The target is the archaeal tRNA(Phe) 7-((3-amino-3-carboxypropyl)-4-demethylwyosine(37)-N(4))-methyltransferase.

Target sequence: MTFDLRKKQVLAKIDKSKKGSVDEHIKPVLDYLNKQPDYYTTSSCSGRILVMSIPRGGKKNEVEWLFVSHDPVKAEEVRAAFKSLPKHPVWFQQEPMILHVCCKTTTAAERLLQTAKKSGFKHSGITGLKRIIVELVGCDEMATIIADDGGLVIDAAYLEILVHEANERLSNNLRRIKRLYALLKG

Starting minibinder: GIYEFFVHATYKGKTYTFYVRYIDDDNPDLNKLTMYPYDDDDDDDDDDPDKFLVFRLVFELLLLIFS

In silico complex, binder last:
């Protein structure tokens, strides 16, 4: 009973409150799962390449976002995103898919976890007690520091290598999302 | 507090290992039990359907214990 009502409330809230662009890469997965009686999605990201700055020992709310893309990028796009370098460390990162799915039963969660493993999201897990939530998460990731104290610690040739490696990982991650969608549909 | 441990479950002569995290909050409504299938880096048992069955059964038992 409360599952179906909570699903309706959560889906209505997500449609209205989220103003960032819907990530087209994960949208088919979200739409499919949300049509199924035993599932609803709460939060998702298909994966991204990002540049951000955070103070040493800093809090999450002190992060400054300098660049974000859900698609493979060119090194020139990353360089162009530097308006001026903050004094705090600047990180270049590629993050994999992360997807949270509330499941009506543990049996529904088991099925989803099996599909996630077959799709290549092997680090996925389950959370209880109040709600049964499956976290689907990819393993294609990288992170490294690229600037400190207001200056780049890398050169242009190194940035080309970083972008190439990040694009490869993001592309693998996106391929796994397509496989996840195909396997969900049967 | 945060409590982390492994569960080792034997089923049909094979041992499965799962990582568990339990978060005990001052507000009991925020208590969390999180569980991951333990994954080895070099072995791939894609065709073991019993792994996720055992995982679910262990998770259900832990839900009873910690609820």
């Amino acid at each position: 009973m409360t599952f179906d009502l909570r699903k309706k409330q959560v889906l209505a809230k997500i449609d209205k409150s989220k103003k960032g662009s819907v990530d087209e890469h994960i949208k088919p997965v979200l739409d499919y799962l949300n049509k199924q009686p035993d599932y609803y999605t709460t939060s998702s990201c298909s994966g991204r390449i990002l540049v951000m700055s955070i103070p040493r020992g800093g809090k999450k709310n002190e992060v400054e976002w300098l660049f974000v893309s859900h698609d493979p990028v060119k090194a020139e796009e990353v360089r162009a995103a530097f308006k001026s370098l903050p004094k705090h460390p600047v990180w270049f990162q590629q993050e994999p898919m992360i997807l949270h799915v509330c499941c009506k039963t543990t049996t529904a969660a088991e099925r989803l976890l099996q599909t996630a493993k077959k799709s290549g999201f092997k680090h996925s897990g389950i959370t209880g007690l109040k709600r049964i939530i499956v976290e689907l998460v990819g393993c294609d990731e990288m992170a490294t520091i690229i600037a400190d104290d207001g200056g780049l610690v890398i050169d242009a040739a190194y940035l080309e290598i970083l972008v190439h490696e990040a694009n490869e990982r993001l592309s693998n991650n996106l391929r796994r999302i397509k496989r996840l969608y195909a396997l969900l549909k049967g | 507090g945060i409590y982390e441990f492994f569960v080792h479950a034997t089923y049909k002569g094979k041992t499965y290992t799962f990582y568990v995290r339990y978060i005990d909050d001052d507000n009991p409504d925020l208590n969390k039990l999180t569980m991951y299938p333990y994954d080895d880096d070099d072995d791939d048992d894609d065709d073991d359907p019993d792994k996720f069955l055992v995982f679910r059964l262990v998770f259900e038992l832990l839900l009873l214990i910690f609820s």

All structures and binding effects below were predicted by computation, not measured.

## Trial 1

The binder received Lys32→Glu, Leu33→Lys, Met35→Lys and Leu53→Met. Lys32 had rested on target Thr127, Leu53 had grazed target Glu110, and Leu33 and Met35 had formed backbone hydrogen bonds with target Gly128 and Ile126.

With these swaps, the binder was predicted to fall far short of the parent sequence, here the starting design. No reliable complex emerged. The new lysines may have put charge where the paired strands needed greasy side chains.

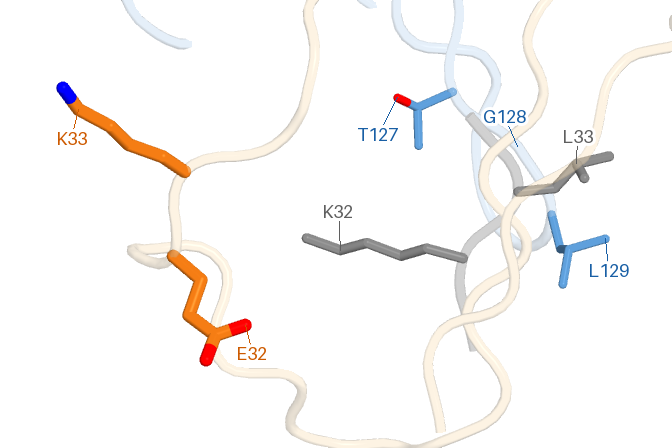
Leu33→Lys and Lys32→Glu overlaid on the parent pose near target Thr127, Gly128 and Leu129, with old side chains gray, new ones orange and target residues blue. In every panel, a dashed line is a polar contact in that particular model; a bond that most other predictions lack is treated as absent in the text.

## Trial 2

Next came Leu33→His, Phe55→Ala, Arg56→Lys and Phe59→Arg. Leu33 had touched target Leu129, both phenylalanines had covered target Ile126, and Arg56 had salt-bridged target Glu110.

This variant was a much worse predicted binder, with no trustworthy placement. Losing both rings probably stripped the hydrophobic face of the binder's helix.

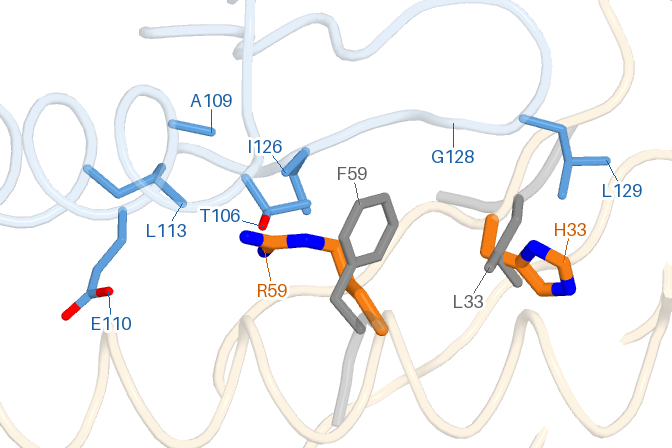
Phe59→Arg and Leu33→His overlaid on the parent pose near target Thr106, Ile126 and Leu129.

## Trial 3

The swaps were Tyr36→Ala, Arg56→Leu, Glu60→Asp and Phe66→Met. On the target, Tyr36 had lain against Ser124 and Gly125, Arg56 had paired with Glu110, Glu60 had hydrogen-bonded to Thr106, and Phe66 had brushed Leu129.

The modelled grip was far worse, and the pose uncertain. Leucine cannot form a salt bridge, and the shorter aspartate may not have reached target Thr106.

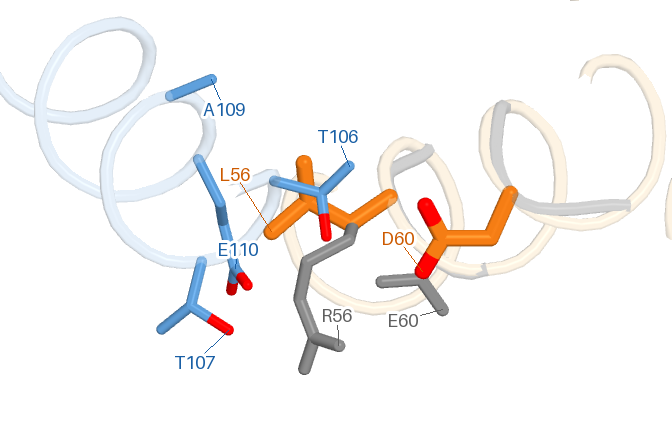
Arg56→Leu and Glu60→Asp overlaid on the parent pose near target Thr106 and Glu110.

## Trial 4

This trial combined Lys32→Asn, Asp44→Gln, Arg56→Gln and Phe59→Trp. Lys32 had met target Thr127, loop residue Asp44 had grazed target Lys117, and Arg56 and Phe59 had both leaned on target Thr106.

Placed in the parent sequence, they shifted predicted binding sharply for the worse, leaving no dependable pose. Glutamine lacks the charge to complement target Glu110, and tryptophan may have been too bulky.

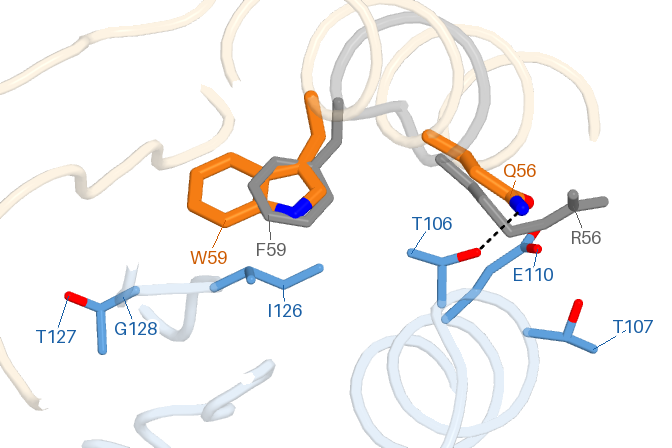
Phe59→Trp and Arg56→Gln near target Thr106, Glu110 and Ile126.

## Trial 5

Here the swaps were Leu33→Gln, Lys51→Met, Phe52→Tyr and Ser67→Asp. Leu33 and, faintly, Ser67 had touched target Leu129. Lys51 had sat near the like-charged target Lys117, and Phe52 against target Glu110, Leu113, Gln114 and Lys117.

The set was predicted to strongly disfavor complex formation, and no convincing arrangement appeared. A polar residue at 33 may have cost more than removing the repulsion gained.

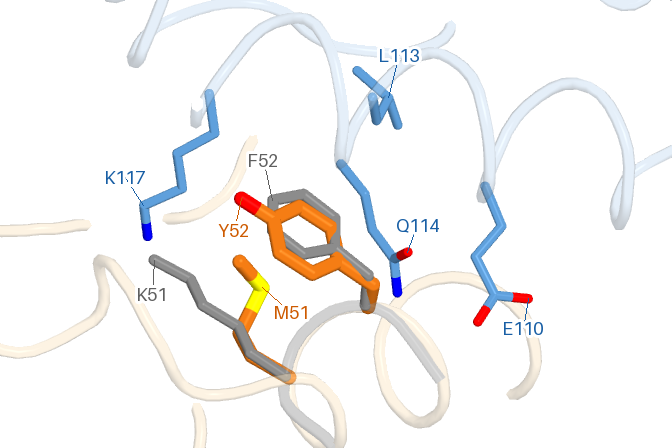
Phe52→Tyr and Lys51→Met near target Leu113, Gln114 and Lys117.

## Trial 6

The binder took Asp47→Asn, Phe52→Tyr, Leu53→Glu and Val54→Ala. Phe52 had lain along the target helix, Leu53 had skimmed target Glu110, and the others had made no lasting contact.

The complex was predicted to bind more tightly, and this variant became the parent sequence. Tyr52 kept the same partners, and Asn47 brushed target Lys118. Binder Asp46 settled against target Lys117, while binder Asp45 lost its salt bridge there. These small changes did not clearly explain the gain, but tyrosine alone seemed unlikely to have sunk trial 5.

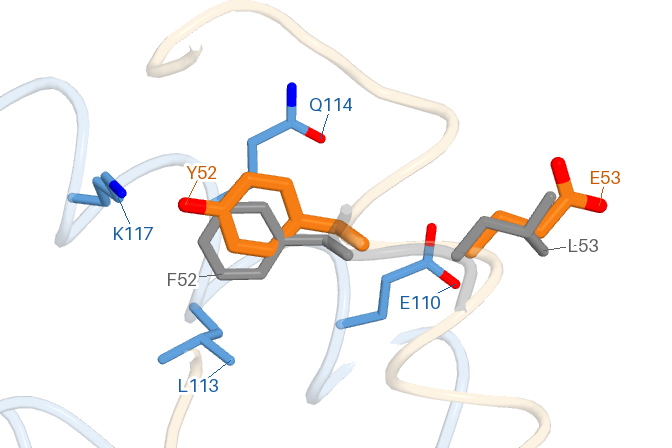
Phe52→Tyr and Leu53→Glu near target Glu110, Leu113 and Lys117.

## Trial 7

Lys32→Leu, Met35→Thr, Asn47→Glu and Tyr52→Glu went in together. On the target, the old residues had touched Thr127, Ile126, Lys118 (lightly) and the helix around Leu113, respectively.

The modelled binder appeared to underperform the parent sequence badly and could not be placed reliably. Glu52 probably traded useful ring packing for repulsion from target Glu110.

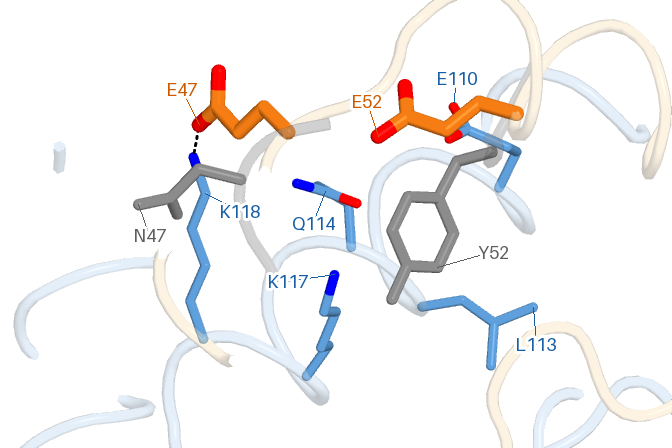
Tyr52→Glu and Asn47→Glu near target Glu110, Leu113 and Lys118.

## Trial 8

The swaps were Leu33→Phe, Thr34→Lys, Pro37→Lys and Phe66→Leu. Leu33 and, marginally, Phe66 had contacted target Leu129. Thr34 had hydrogen-bonded to target Thr127, and Pro37 had rested on target Leu113.

The variant was a far poorer predicted binder, without a credible pose. Long, charged lysines plausibly fitted badly where compact residues had held the strand against the target.

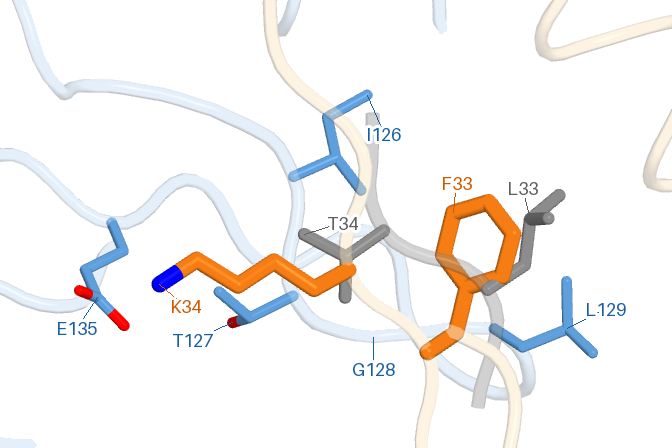
Leu33→Phe and Thr34→Lys near target Thr127, Gly128 and Leu129.

## Trial 9

This trial made Asp24→Glu, Asn47→Asp, Glu53→Phe and Leu64→Lys. Asn47 and Glu53 had only grazed target Lys118 and Glu110, and the others had no persistent partner.

The predicted grip was about the same, so the parent sequence stayed. Asp47 lay more closely against target Lys118, while Phe53 remained marginal. These peripheral positions seemed to tolerate quite different chemistry.

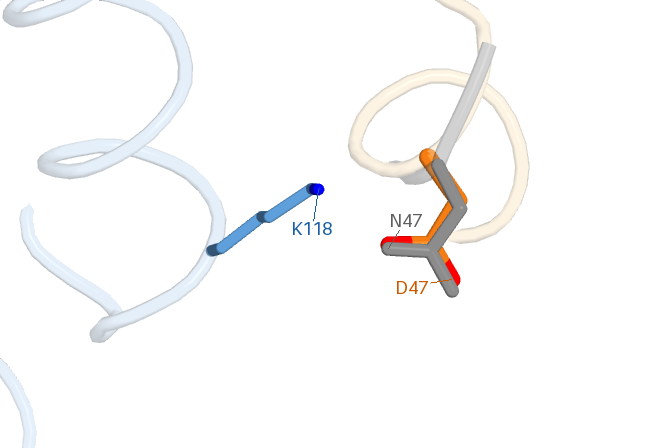
Asn47→Asp beside target Lys118.

## Trial 10

Next were Lys32→Ile, Leu33→Tyr, Glu53→Lys and Phe59→Tyr. The first three positions had touched target Thr127, Leu129 and (lightly) Glu110, while Phe59 had covered target Thr106 and Ile126 through Gly128.

Together they shifted predicted binding very unfavorably. Tyr33 kept the strand pairing and Lys53 met target Glu110, but Ile32 loosened from target Thr127. Tyr59 left that threonine and hydrogen-bonded to the target's Gly128 backbone. Binder Tyr52 lost target Glu110, and binder Arg56 lost target Thr107, suggesting that the added hydroxyl at 59 nudged the helix out of place.

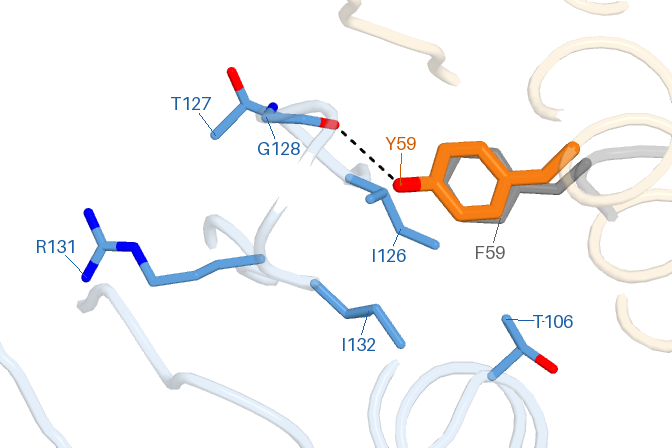
Phe59→Tyr near target Thr106, Ile126 and Gly128.

## Trial 11

The binder received Met35→Phe, Tyr36→Asn, Asp43→Ser and Tyr52→Glu. Met35 and Tyr36 had lined the target strand, Asp43 had salt-bridged target Lys122, and Tyr52 had covered target Leu113.

The set was expected to heavily disfavor complex formation, and the pose was unresolved. Removing both tyrosine rings and a charge pair probably left too little support.

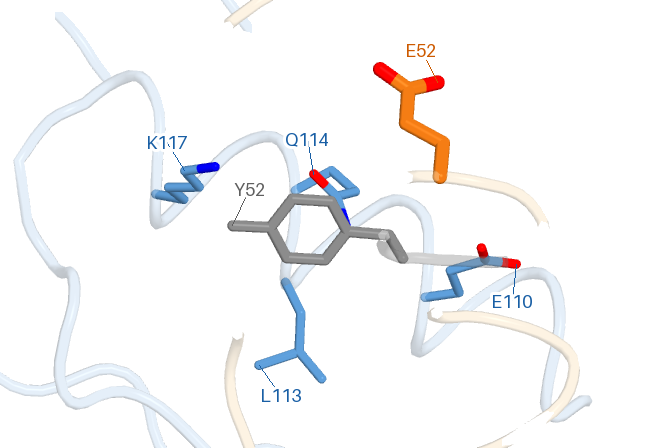
Tyr52→Glu near target Glu110, Leu113 and Lys117.

## Trial 12

The swaps were Tyr22→Phe, Pro49→Asp, Tyr52→Phe and Glu53→Leu. Tyr52 had lain along the target helix, and the others had skimmed target Leu129, Gln114 and Glu110, respectively.

The complex was predicted to bind less tightly than the parent sequence's. The swapped positions kept their contacts, while binder Asp48 gained a salt bridge to target Lys117 and binder Asp46 lost touch with it. The contacts offered no clear explanation.

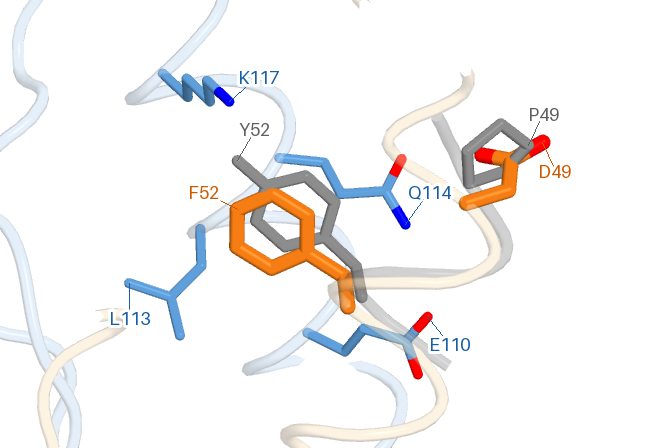
Tyr52→Phe and Pro49→Asp near target Leu113, Gln114 and Lys117.

## Trial 13

This trial combined Leu33→Asn, Phe55→Leu, Arg56→Gln and Phe66→Gln. On the target, Leu33 and (faintly) Phe66 had met Leu129, Phe55 had covered Leu113 and Ile126, and Arg56 had paired with Glu110.

The binder appeared, by prediction, to trail the parent sequence widely, with no reliable pose. It had probably surrendered both hydrophobic coverage and the salt bridge.

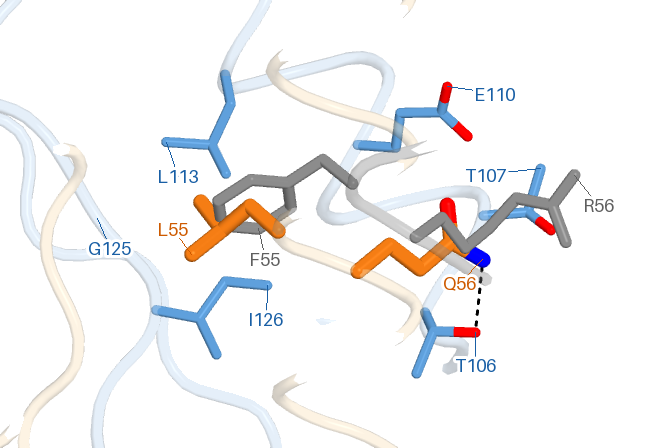
Arg56→Gln and Phe55→Leu near target Glu110, Leu113 and Ile126.

## Trial 14

Here the swaps were Lys32→Glu, Asp40→Pro, Asp41→Asn and Tyr52→Phe. Lys32 had rested on target Thr127 and Tyr52 on the target helix, while both loop aspartates had lacked lasting contacts.

The variant was a better predicted binder and became the parent sequence. Glu32 and Phe52 kept the same partners, and Pro40 and Asn41 found none, so contacts did not explain the gain. A stiffer loop with less crowded negative charge may have helped. Glu32 and Phe52 now looked unlikely to be the sole culprits in trials 1 and 12.

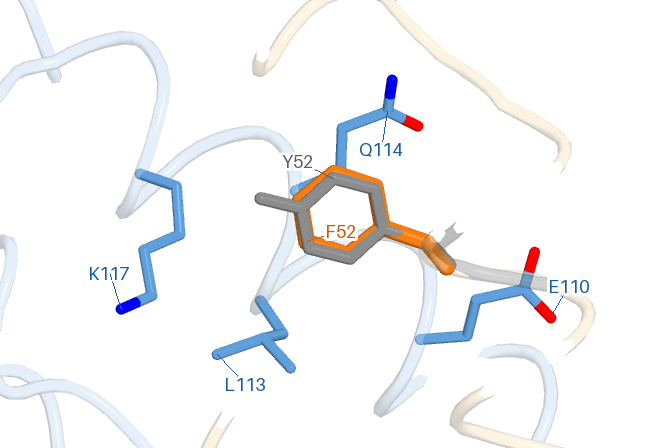
Tyr52→Phe near target Glu110, Leu113, Gln114 and Lys117.

## Trial 15

The binder took Asp48→Ala, Glu53→Arg, Phe55→Trp and Phe66→Ile. Phe55 had covered target Leu113 and Ile126, and the others had brushed target Gln114, Glu110 and Leu129, respectively.

The modelled grip was worse. Arg53 salt-bridged target Glu110, Trp55 also reached target Gly125, and Ile66 settled on target Leu129. However, Ala48 lost its contact, binder Pro37 left target Leu113 and Lys117, and binder Asp46 also left Lys117. The larger ring may have pushed its neighbors away.

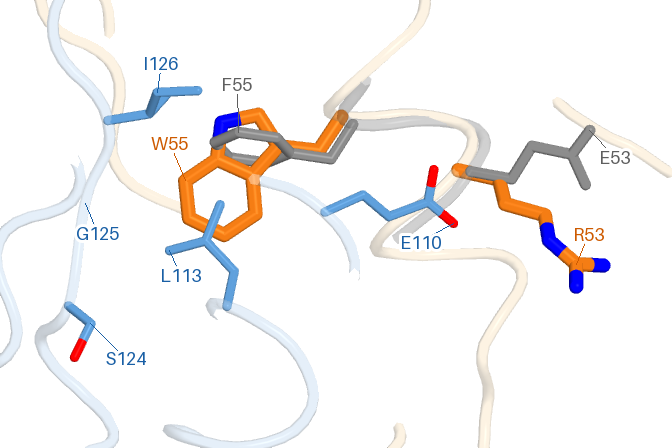
Phe55→Trp and Glu53→Arg near target Glu110, Leu113 and Gly125.

## Trial 16

The swaps were Glu53→Ala, Phe55→Tyr, Phe59→Tyr and Leu63→Arg. Glu53 had grazed target Glu110, both phenylalanines had covered target Ile126, and Leu63 had rested on target Gly128 and Leu129.

In the parent sequence, they shifted predicted binding steeply downward. Tyr55, Tyr59 and Arg63 all hydrogen-bonded to the target backbone, at Ile126, Gly128 and Leu129/Lys130 respectively, and binder Asp29 paired with target Lys130. Yet binder Glu32 and Pro37 lost their packing, and binder Lys51 approached the like-charged target Lys117. Burying polar groups probably cost more than the new bonds repaid.

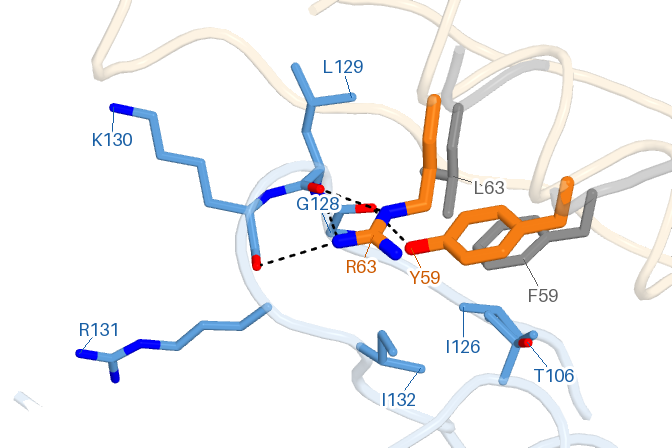
Phe59→Tyr and Leu63→Arg near target Ile126, Gly128, Leu129 and Lys130.

## What the predictions favor

The best design came from trial 14, with a confidently modelled interface and far better predicted binding than the start. It carried Lys32→Glu, Asp40→Pro, Asp41→Asn, Asp47→Asn, Leu53→Glu and Val54→Ala.

Final sequence: GIYEFFVHATYKGKTYTFYVRYIDDDNPDLNELTMYPYDPNDDDDDNDPDKFEAFRLVFELLLLIFS

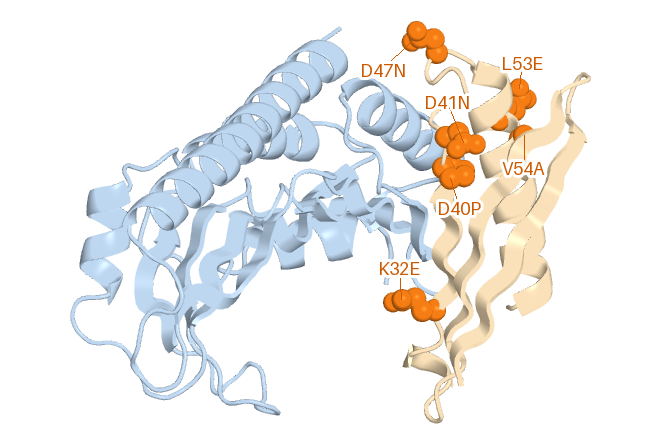
The final complex, with the target pale blue, the binder pale orange and side chains that differ from the start as orange spheres.

No swap was tested alone, so these preferences are inferences. The predictions favored a binder strand paired with target Ile126 through Gly128, keeping hydrophobic Leu33 and Met35, hydrogen-bonding Thr34, aromatic Tyr36 and compact Pro37.

On the binder helix, they favored nonpolar Phe55, Phe59 and Leu63 over target Leu113, Ile126 and Leu129. Position 52 suited either Phe or Tyr, Arg56 supplied the positive partner for target Glu110, and Glu60 hydrogen-bonded to target Thr106.

The predictions left room for change at binder positions 32, 47 and 53 and around loop residues 40 and 41. They argued against replacing Leu33 or Arg56, putting glutamate at 52, or resizing or adding polar groups to the rings at 55 and 59, even when doing so created new hydrogen bonds.